Biochemist: The target is a STAS domain-containing protein from Streptomycetaceae, with this sequence: MQPVLRTAHRNGPEGVRVVEVAGDADMDTTAPLRTALHRAVGARPAPVAVVVDCSGLEFCAAAGLNVLLRSREAALAAGVDFRLAAPRRQMRQLLRLTETDRVFTVDRARPTVVPAEHGTTAYAPPRRNGRPHPTAPPAPPVHGGTIAADPVRRH

The starting minibinder is: SLAIAESLRYLKLPLRVEVLPGGSSSFYVDGHEVPEEEVRRVLRESKDDPEEMNRRFEEILRR

Structure prediction before any mutation:
């Protein structure tokens, strides 16, 4: 038995790159997570934003969180907005415990994914009760460096 | 805070959160359950000093 992490790159609305992550983000899975995020942040042309769709992430430990923090730093240095989307309760509790919910911009809804070019209709994921209808990350603000994130977490 | 986030980069002991049925959470340092308030206190009070943060978690585990 070994932990696994799966990643997929998707296109969001204009200029947004979505990285879907699923499984466990822990010490044994940091390399594939880092690789996927580095690829998204360094894409050419540069994205306006990278949104990490965490809806499939069943477990995140501090090691996975550290990869996300480093990827955020790299994104900001490159003028790329960095967002987490749809973290599950376990991940939200880690973010709250570590006060990194004040560091990341966190969207509760899954991001909108647009079709690949040329003709393949994108599958729209089912919407769940108890979550807002995914309002895609709309065109995120195009700026680097501002971390005036709303500390929306309690405390 | 950004200070806690920076110090987490040097954390030596695994820090994990489990969510239980019913919505409550359990917190673990190196596989040992630790009260949330105690984990929070270490993170906040040693946020600028990752060596201190690691030492305080190790002290908790020796109890």
């Amino acid at each position: 038995m070994q932990p696994v992490l799966r990643t997929a790159h998707r296109n969001g609305p204009e200029g947004v790159r979505v990285v879907e992550v699923a499984g466990d983000a822990d010490m044994d899975t940091t390399a594939p997570l880092r690789t996927a995020l580095h690829r998204a942040v360094g894409a050419r042309p540069a994205p306006v934003a990278v949104v990490v769709d965490c809806s499939g992430l069943e477990f995140c430990a501090a090691a996975g969180l550290n990869v996300l923090l480093r990827s955020r730093e790299a994104a900001l240095a490159a003028g790329v907005d960095f967002r987490l989307a749809a973290p599950r309760r376990q991940m939200r509790q880690l973010l709250r415990l570590t006060e990194t919910d004040r560091v990341f911009t966190v969207d509760r809804a899954r991001p909108t994914v647009v079709p690949a070019e040329h003709g393949t209709t994108a599958y729209a994921p089912p919407r769940r009760n108890g979550r807002p209808h995914p309002t895609a990350p709309p065109a995120p603000p195009v700026h680097g460096g501002t971390i005036a994130a709303d500390p929306v977490r309690r405390h | 805070s950004l200070a806690i986030a920076e110090s987490l980069r040097y954390l030596k002991l695994p820090l994990r959160v489990e969510v239980l049925p019913g919505g409550s959470s359990s917190f673990y340092v190196d596989g040992h359950e630790v009260p949330e308030e105690e984990v929070r206190r270490v993170l906040r009070e040693s946020k600028d000093d990752p060596e201190e943060m690691n030492r305080r978690f190790e002290e908790i585990l020796r109890r």

Structural biologist: All structures and binding outcomes here are computed predictions, not measurements.

Biochemist: In the binder's first helix, Arg9 lies near the target's like-charged Arg70. Can a mutant with histidine in place of Arg9 out-bind the starting design?

Structural biologist: No, it is predicted to fall short. No reliable binding arrangement emerges, so easing that repulsion seems insufficient by itself.

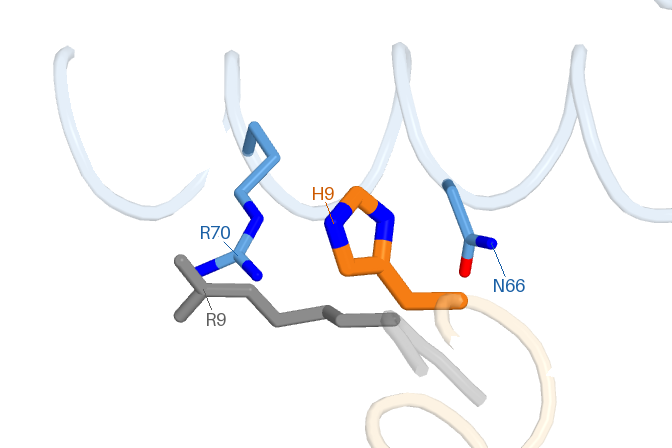
Histidine (orange) in place of Arg9 (gray), with the target's Asn66 and Arg70 (blue). Here and below, any dashes link polar atoms that lie close in one sampled model; the description keeps to bonds found in a majority of the models.

Biochemist: Phe27, on the second strand, rests against the target's Leu97. Where does tryptophan in place of Phe27 stand?

Structural biologist: Behind the starting design, by prediction, with uncertain placement. The larger ring may crowd this hydrophobic contact.

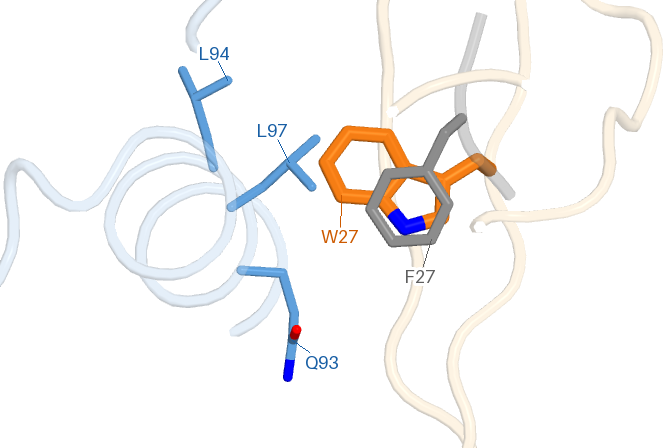
Tryptophan in place of Phe27, with the target's Gln93, Leu94 and Leu97.

Biochemist: Val19, on the first strand, touches the target's Arg89 and Gln90. How does glycine in place of Val19 affect complex formation?

Structural biologist: It is predicted to be disfavoured, and the complex is poorly defined. Glycine offers no side chain for packing and may loosen the strand.

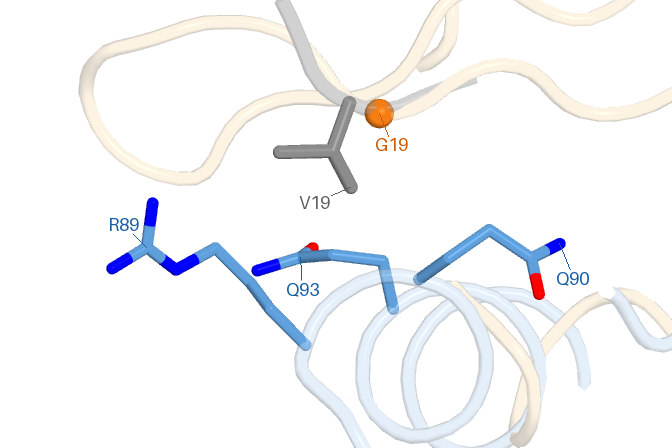
Glycine in place of Val19, overlaid on the earlier pose, with the target's Arg89, Gln90 and Gln93.

Biochemist: Leu8 contacts the target's Thr98 and makes a backbone hydrogen bond to its Asn66; Val39, in the second helix, meets its Leu97. Imagine asparagine in place of Leu8 and phenylalanine in place of Val39. How would affinity compare?

Structural biologist: Predicted affinity is lower, with no dependable docking. Either lost hydrophobicity at 8 or added bulk at 39 could be responsible.

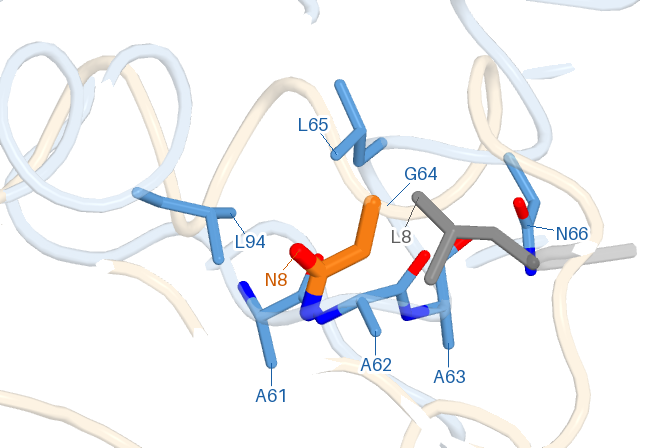
Asparagine in place of Leu8, overlaid on the earlier pose, with target residues including Leu65, Asn66 and Leu94.

Biochemist: Arg40 lies against the target's Leu97, near its like-charged Arg96. With tyrosine in place of Arg40, should we expect improvement?

Structural biologist: No, expect a decline. The binding geometry is uncertain, but a rigid ring may fit less well than arginine's flexible chain.

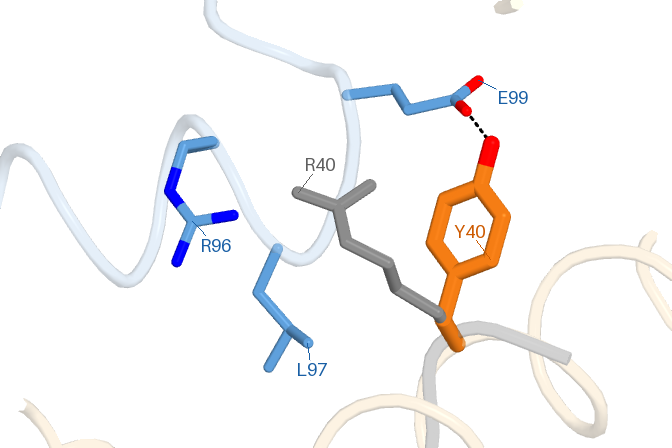
Tyrosine in place of Arg40, with the target's Arg96, Leu97 and Glu99.

Biochemist: Back to Val19, beside the target's Arg89 and Gln90. Is proline in place of Val19 predicted to be an improvement?

Structural biologist: No, a step backward, without a convincing complex. Proline lacks a backbone amide hydrogen and, like glycine, probably suits the strand less than valine.

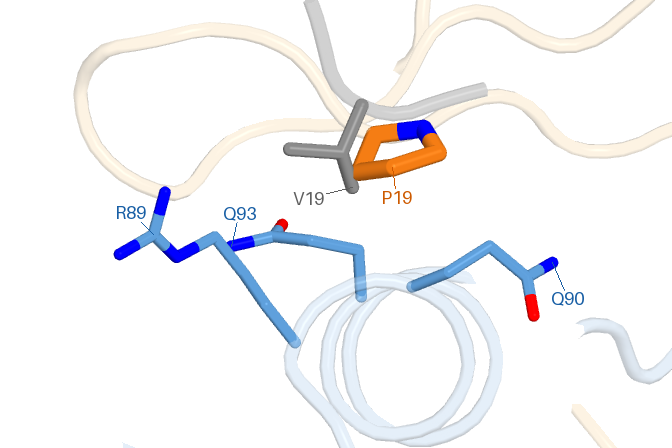
Proline in place of Val19, overlaid on the earlier pose, with the target's Arg89, Gln90 and Gln93.

Biochemist: The binder's Ser1 makes no consistent target contact. Can valine in place of Ser1 beat the starting design?

Structural biologist: No, it falls short in the prediction and has no settled position. The contacts do not explain why.

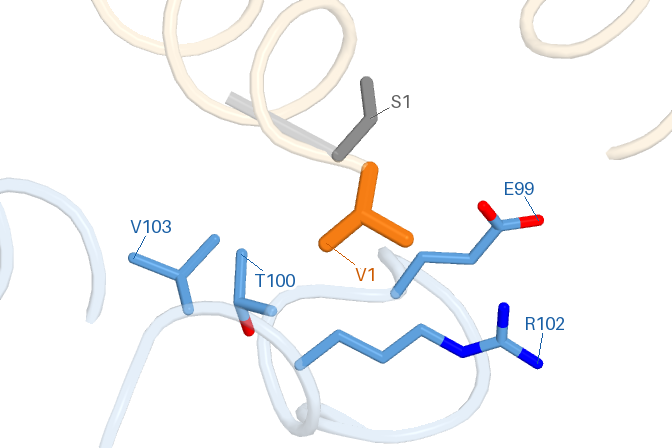
Valine in place of Ser1, with the target's Glu99, Thr100, Arg102 and Val103.

Biochemist: Where does asparagine in place of Arg9, the neighbour of the target's Arg70, stand?

Structural biologist: It is predicted to trail, with doubtful placement. Again, removing the charge is apparently not enough.

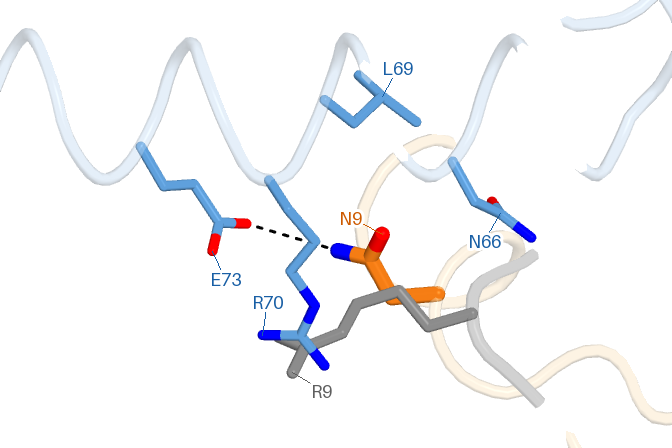
Asparagine in place of Arg9, with the target's Asn66, Leu69, Arg70 and Glu73.

Biochemist: Val17 nestles against the target's Gln93 and Leu94, with a backbone hydrogen bond to Gln90. What does tyrosine in place of Val17 do to complex formation?

Structural biologist: It is predicted to be disfavoured, and no trustworthy arrangement appears. Tyrosine may be too large for this spot.

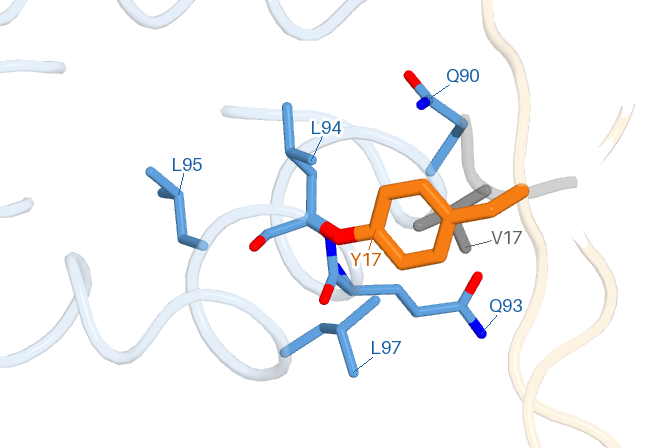
Tyrosine in place of Val17, with target residues including Gln90, Gln93 and Leu94.

Biochemist: Imagine tyrosine in place of both Arg9, near the target's Arg70, and Phe27, against its Leu97. How would affinity compare?

Structural biologist: Lower, as predicted, with the docking unresolved. Other replacements at both positions have already lost alone, so either could contribute. The starting design remains the current lead.

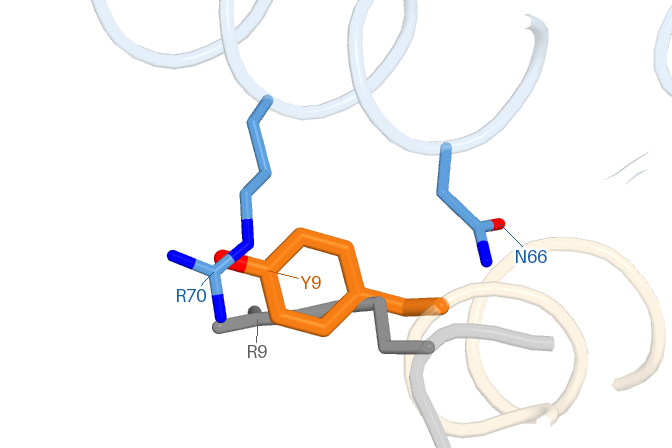
Tyrosine in place of Arg9, with the target's Asn66 and Arg70.

Biochemist: With isoleucine in place of Val39, which touches the target's Leu97, should we expect improvement?

Structural biologist: Yes, improvement is expected, and this becomes the current lead. Ile39 still meets Leu97, and its extra carbon may fill the space better. That outcome comes despite the binder's Ile4 losing contact with the target's Thr98, and its Leu43 with Leu97.

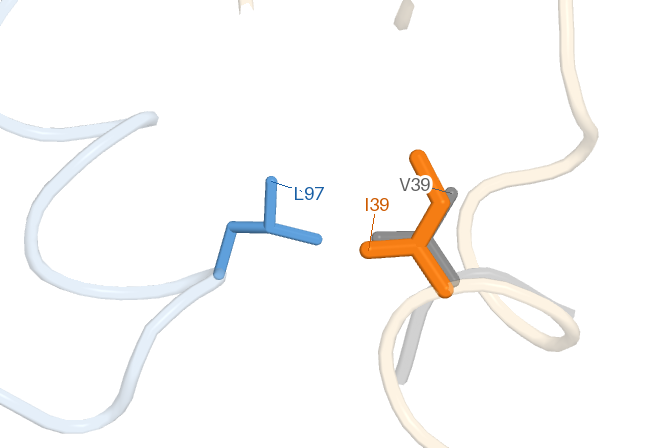
Isoleucine in place of Val39, with the target's Leu97.

Biochemist: In the current lead, Arg9 sits near the target's Arg70 and forms a salt bridge with its Glu73, while the binder's Glu36 pairs with the target's Arg96. Is histidine in place of Arg9, together with proline in place of Glu36, predicted to be an improvement?

Structural biologist: Yes, a large one, and both replacements join the current lead. His9 lies against the target's Leu69 and Arg70 and hydrogen-bonds to Arg70 and Glu73, while Pro36 only grazes its Leu97. The binder's Leu8 also reaches Leu69. Its Arg40 gives up a hydrogen bond to the target's Arg96 backbone and a salt bridge to Glu99, but escapes Arg96's charge.

Less repulsion and closer packing may explain the gain. Yet histidine alone lost in the starting design, so it may need Pro36 or Ile39, and neither new replacement can take sole credit.

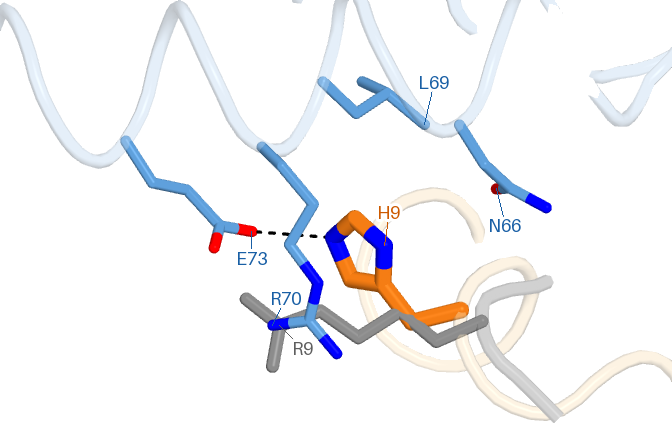
Histidine in place of Arg9, with the target's Asn66, Leu69, Arg70 and Glu73.

Biochemist: Leu2, in the opening loop, touches the target's Val103, and Ile39 its Leu97. Can serine in place of Leu2, with methionine in place of Ile39, out-bind the current lead?

Structural biologist: No, it is predicted to fall far short. Ser2 merely brushes the target's Thr98, Glu99 and Val103, while Met39 keeps the Leu97 contact. The binder's Ile4 regains Thr98, but its Leu8 loses the target's Leu69 and its Leu43 loses Thr98. Poorer hydrophobic packing from either replacement is plausible.

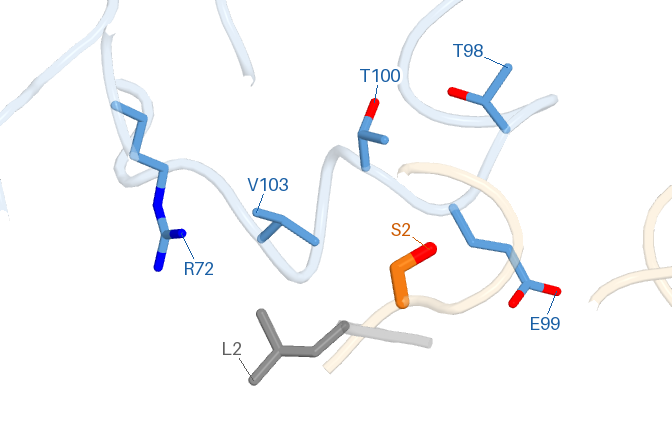
Serine in place of Leu2, with target residues including Thr98, Glu99 and Val103.

Biochemist: Glu6 lies near the target's like-charged Glu73. Where does lysine in place of Glu6 stand, combined with methionine in place of Ile39, beside the target's Leu97?

Structural biologist: Far behind the current lead in the prediction, with no reliable fit, although the charge reversal looks complementary. Methionine appears in both large setbacks, which makes it suspect, but it is never tested alone.

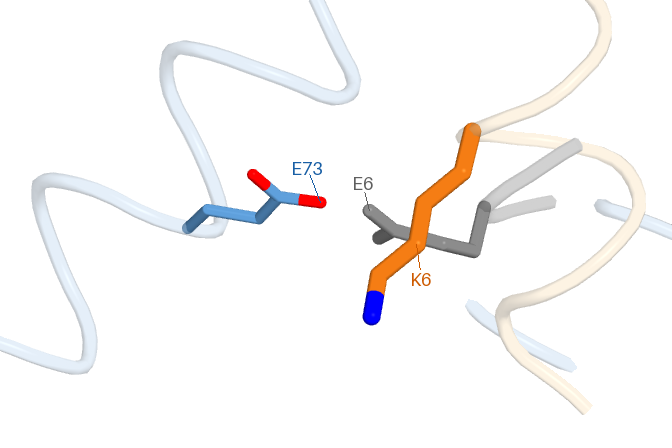
Lysine in place of Glu6, with the target's Glu73.

Biochemist: How does serine in place of Val19, which contacts the target's Arg89 and Gln90, affect complex formation?

Structural biologist: It is predicted to be strongly disfavoured. Ser19 hydrogen-bonds to the target's Gln93 but loses valine's packing. The binder's His9, Leu43 and Arg44 also stop pressing against the target's Leu69, Thr98 and Glu99, respectively. Together with glycine and proline, this suggests that valine's branched, strand-favouring side chain helps seat the whole binder.

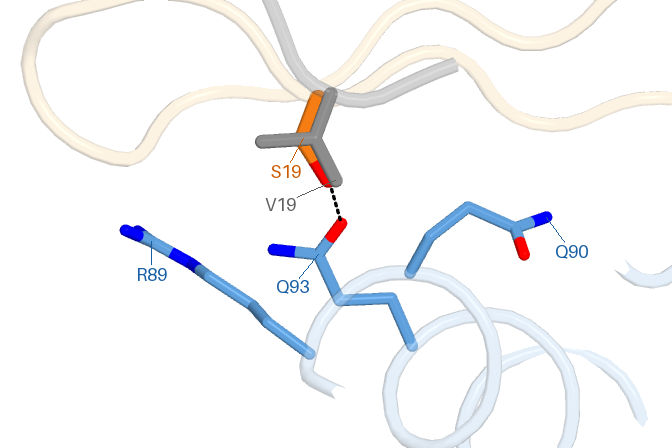
Serine in place of Val19, with the target's Arg89, Gln90 and Gln93.

Biochemist: Arg16, on the first strand, forms a salt bridge with the target's Asp26 and leans on its Phe59. Imagine tyrosine in place of Arg16. How would affinity compare?

Structural biologist: Predicted affinity is higher, so this becomes the current lead. Tyr16 lies against the target's Phe59 and Ala61, where aromatic packing probably outweighs the lost salt bridge. The binder's Ile4 and Leu8 gain contacts with the target's Thr98 and Leu65, respectively, and Arg40 hydrogen-bonds to the target's Leu97 backbone. The binder's Glu6 is no longer near the target's Glu73, though Leu43 and Arg44 lose their packing against the target's Thr98 and Glu99.

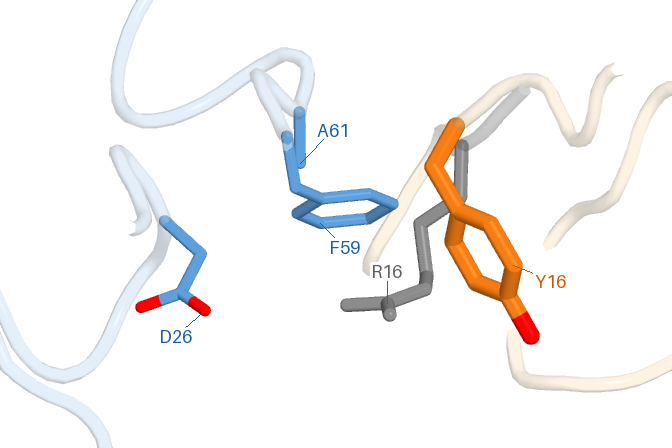
Tyrosine in place of Arg16, with the target's Asp26, Phe59 and Ala61.

Biochemist: Which design is best overall?

Structural biologist: That last mutant, carrying His9, Tyr16, Pro36 and Ile39. It has a confidently modelled interface and is predicted to bind far better than the starting design. Its sequence is: SLAIAESLHYLKLPLYVEVLPGGSSSFYVDGHEVPPEEIRRVLRESKDDPEEMNRRFEEILRR

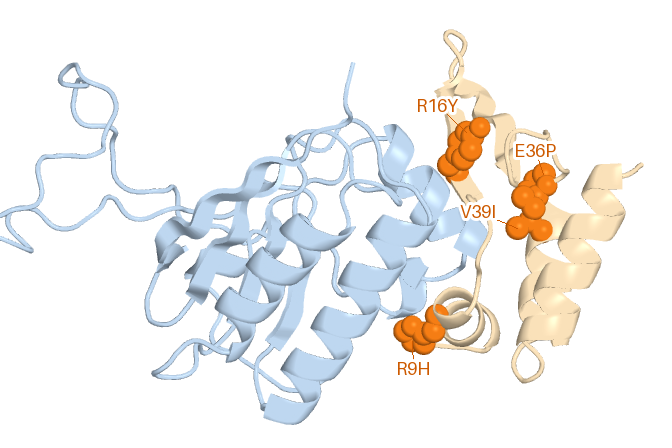
The final complex, with the target pale blue, the binder pale orange and the changed side chains as orange spheres.

Biochemist: What does this target want from a binder?

Structural biologist: The predictions favour hydrophobic cover for the target's Leu97, supplied by the binder's Leu15, Phe27, Ile39 and the stem of Arg40. Along the first strand, Leu15 and Val17 make backbone hydrogen bonds to the target's Ala62 and Gln90. Compact valines suit positions 17 and 19, and tyrosine at 16 suits the target's Phe59.

On the first helix, the binder's Ile4, Ala5 and Leu8 provide nonpolar contact with the target's Thr98, Leu69 and Leu65. Histidine at 9 is favoured beside the target's Arg70 and Glu73, but only in the company of Pro36 and Ile39. The binder's Arg44 adds a salt bridge to the target's Glu99.

The predictions argue against larger rings at 17 and 27, tyrosine at 40, and glycine, proline or serine at 19. Polar residues at 2 and 8, lysine at 6, and methionine or phenylalanine at 39 are doubtful, though each appears only in paired replacements. Overall, close packing seems a better guide here than charge matching alone.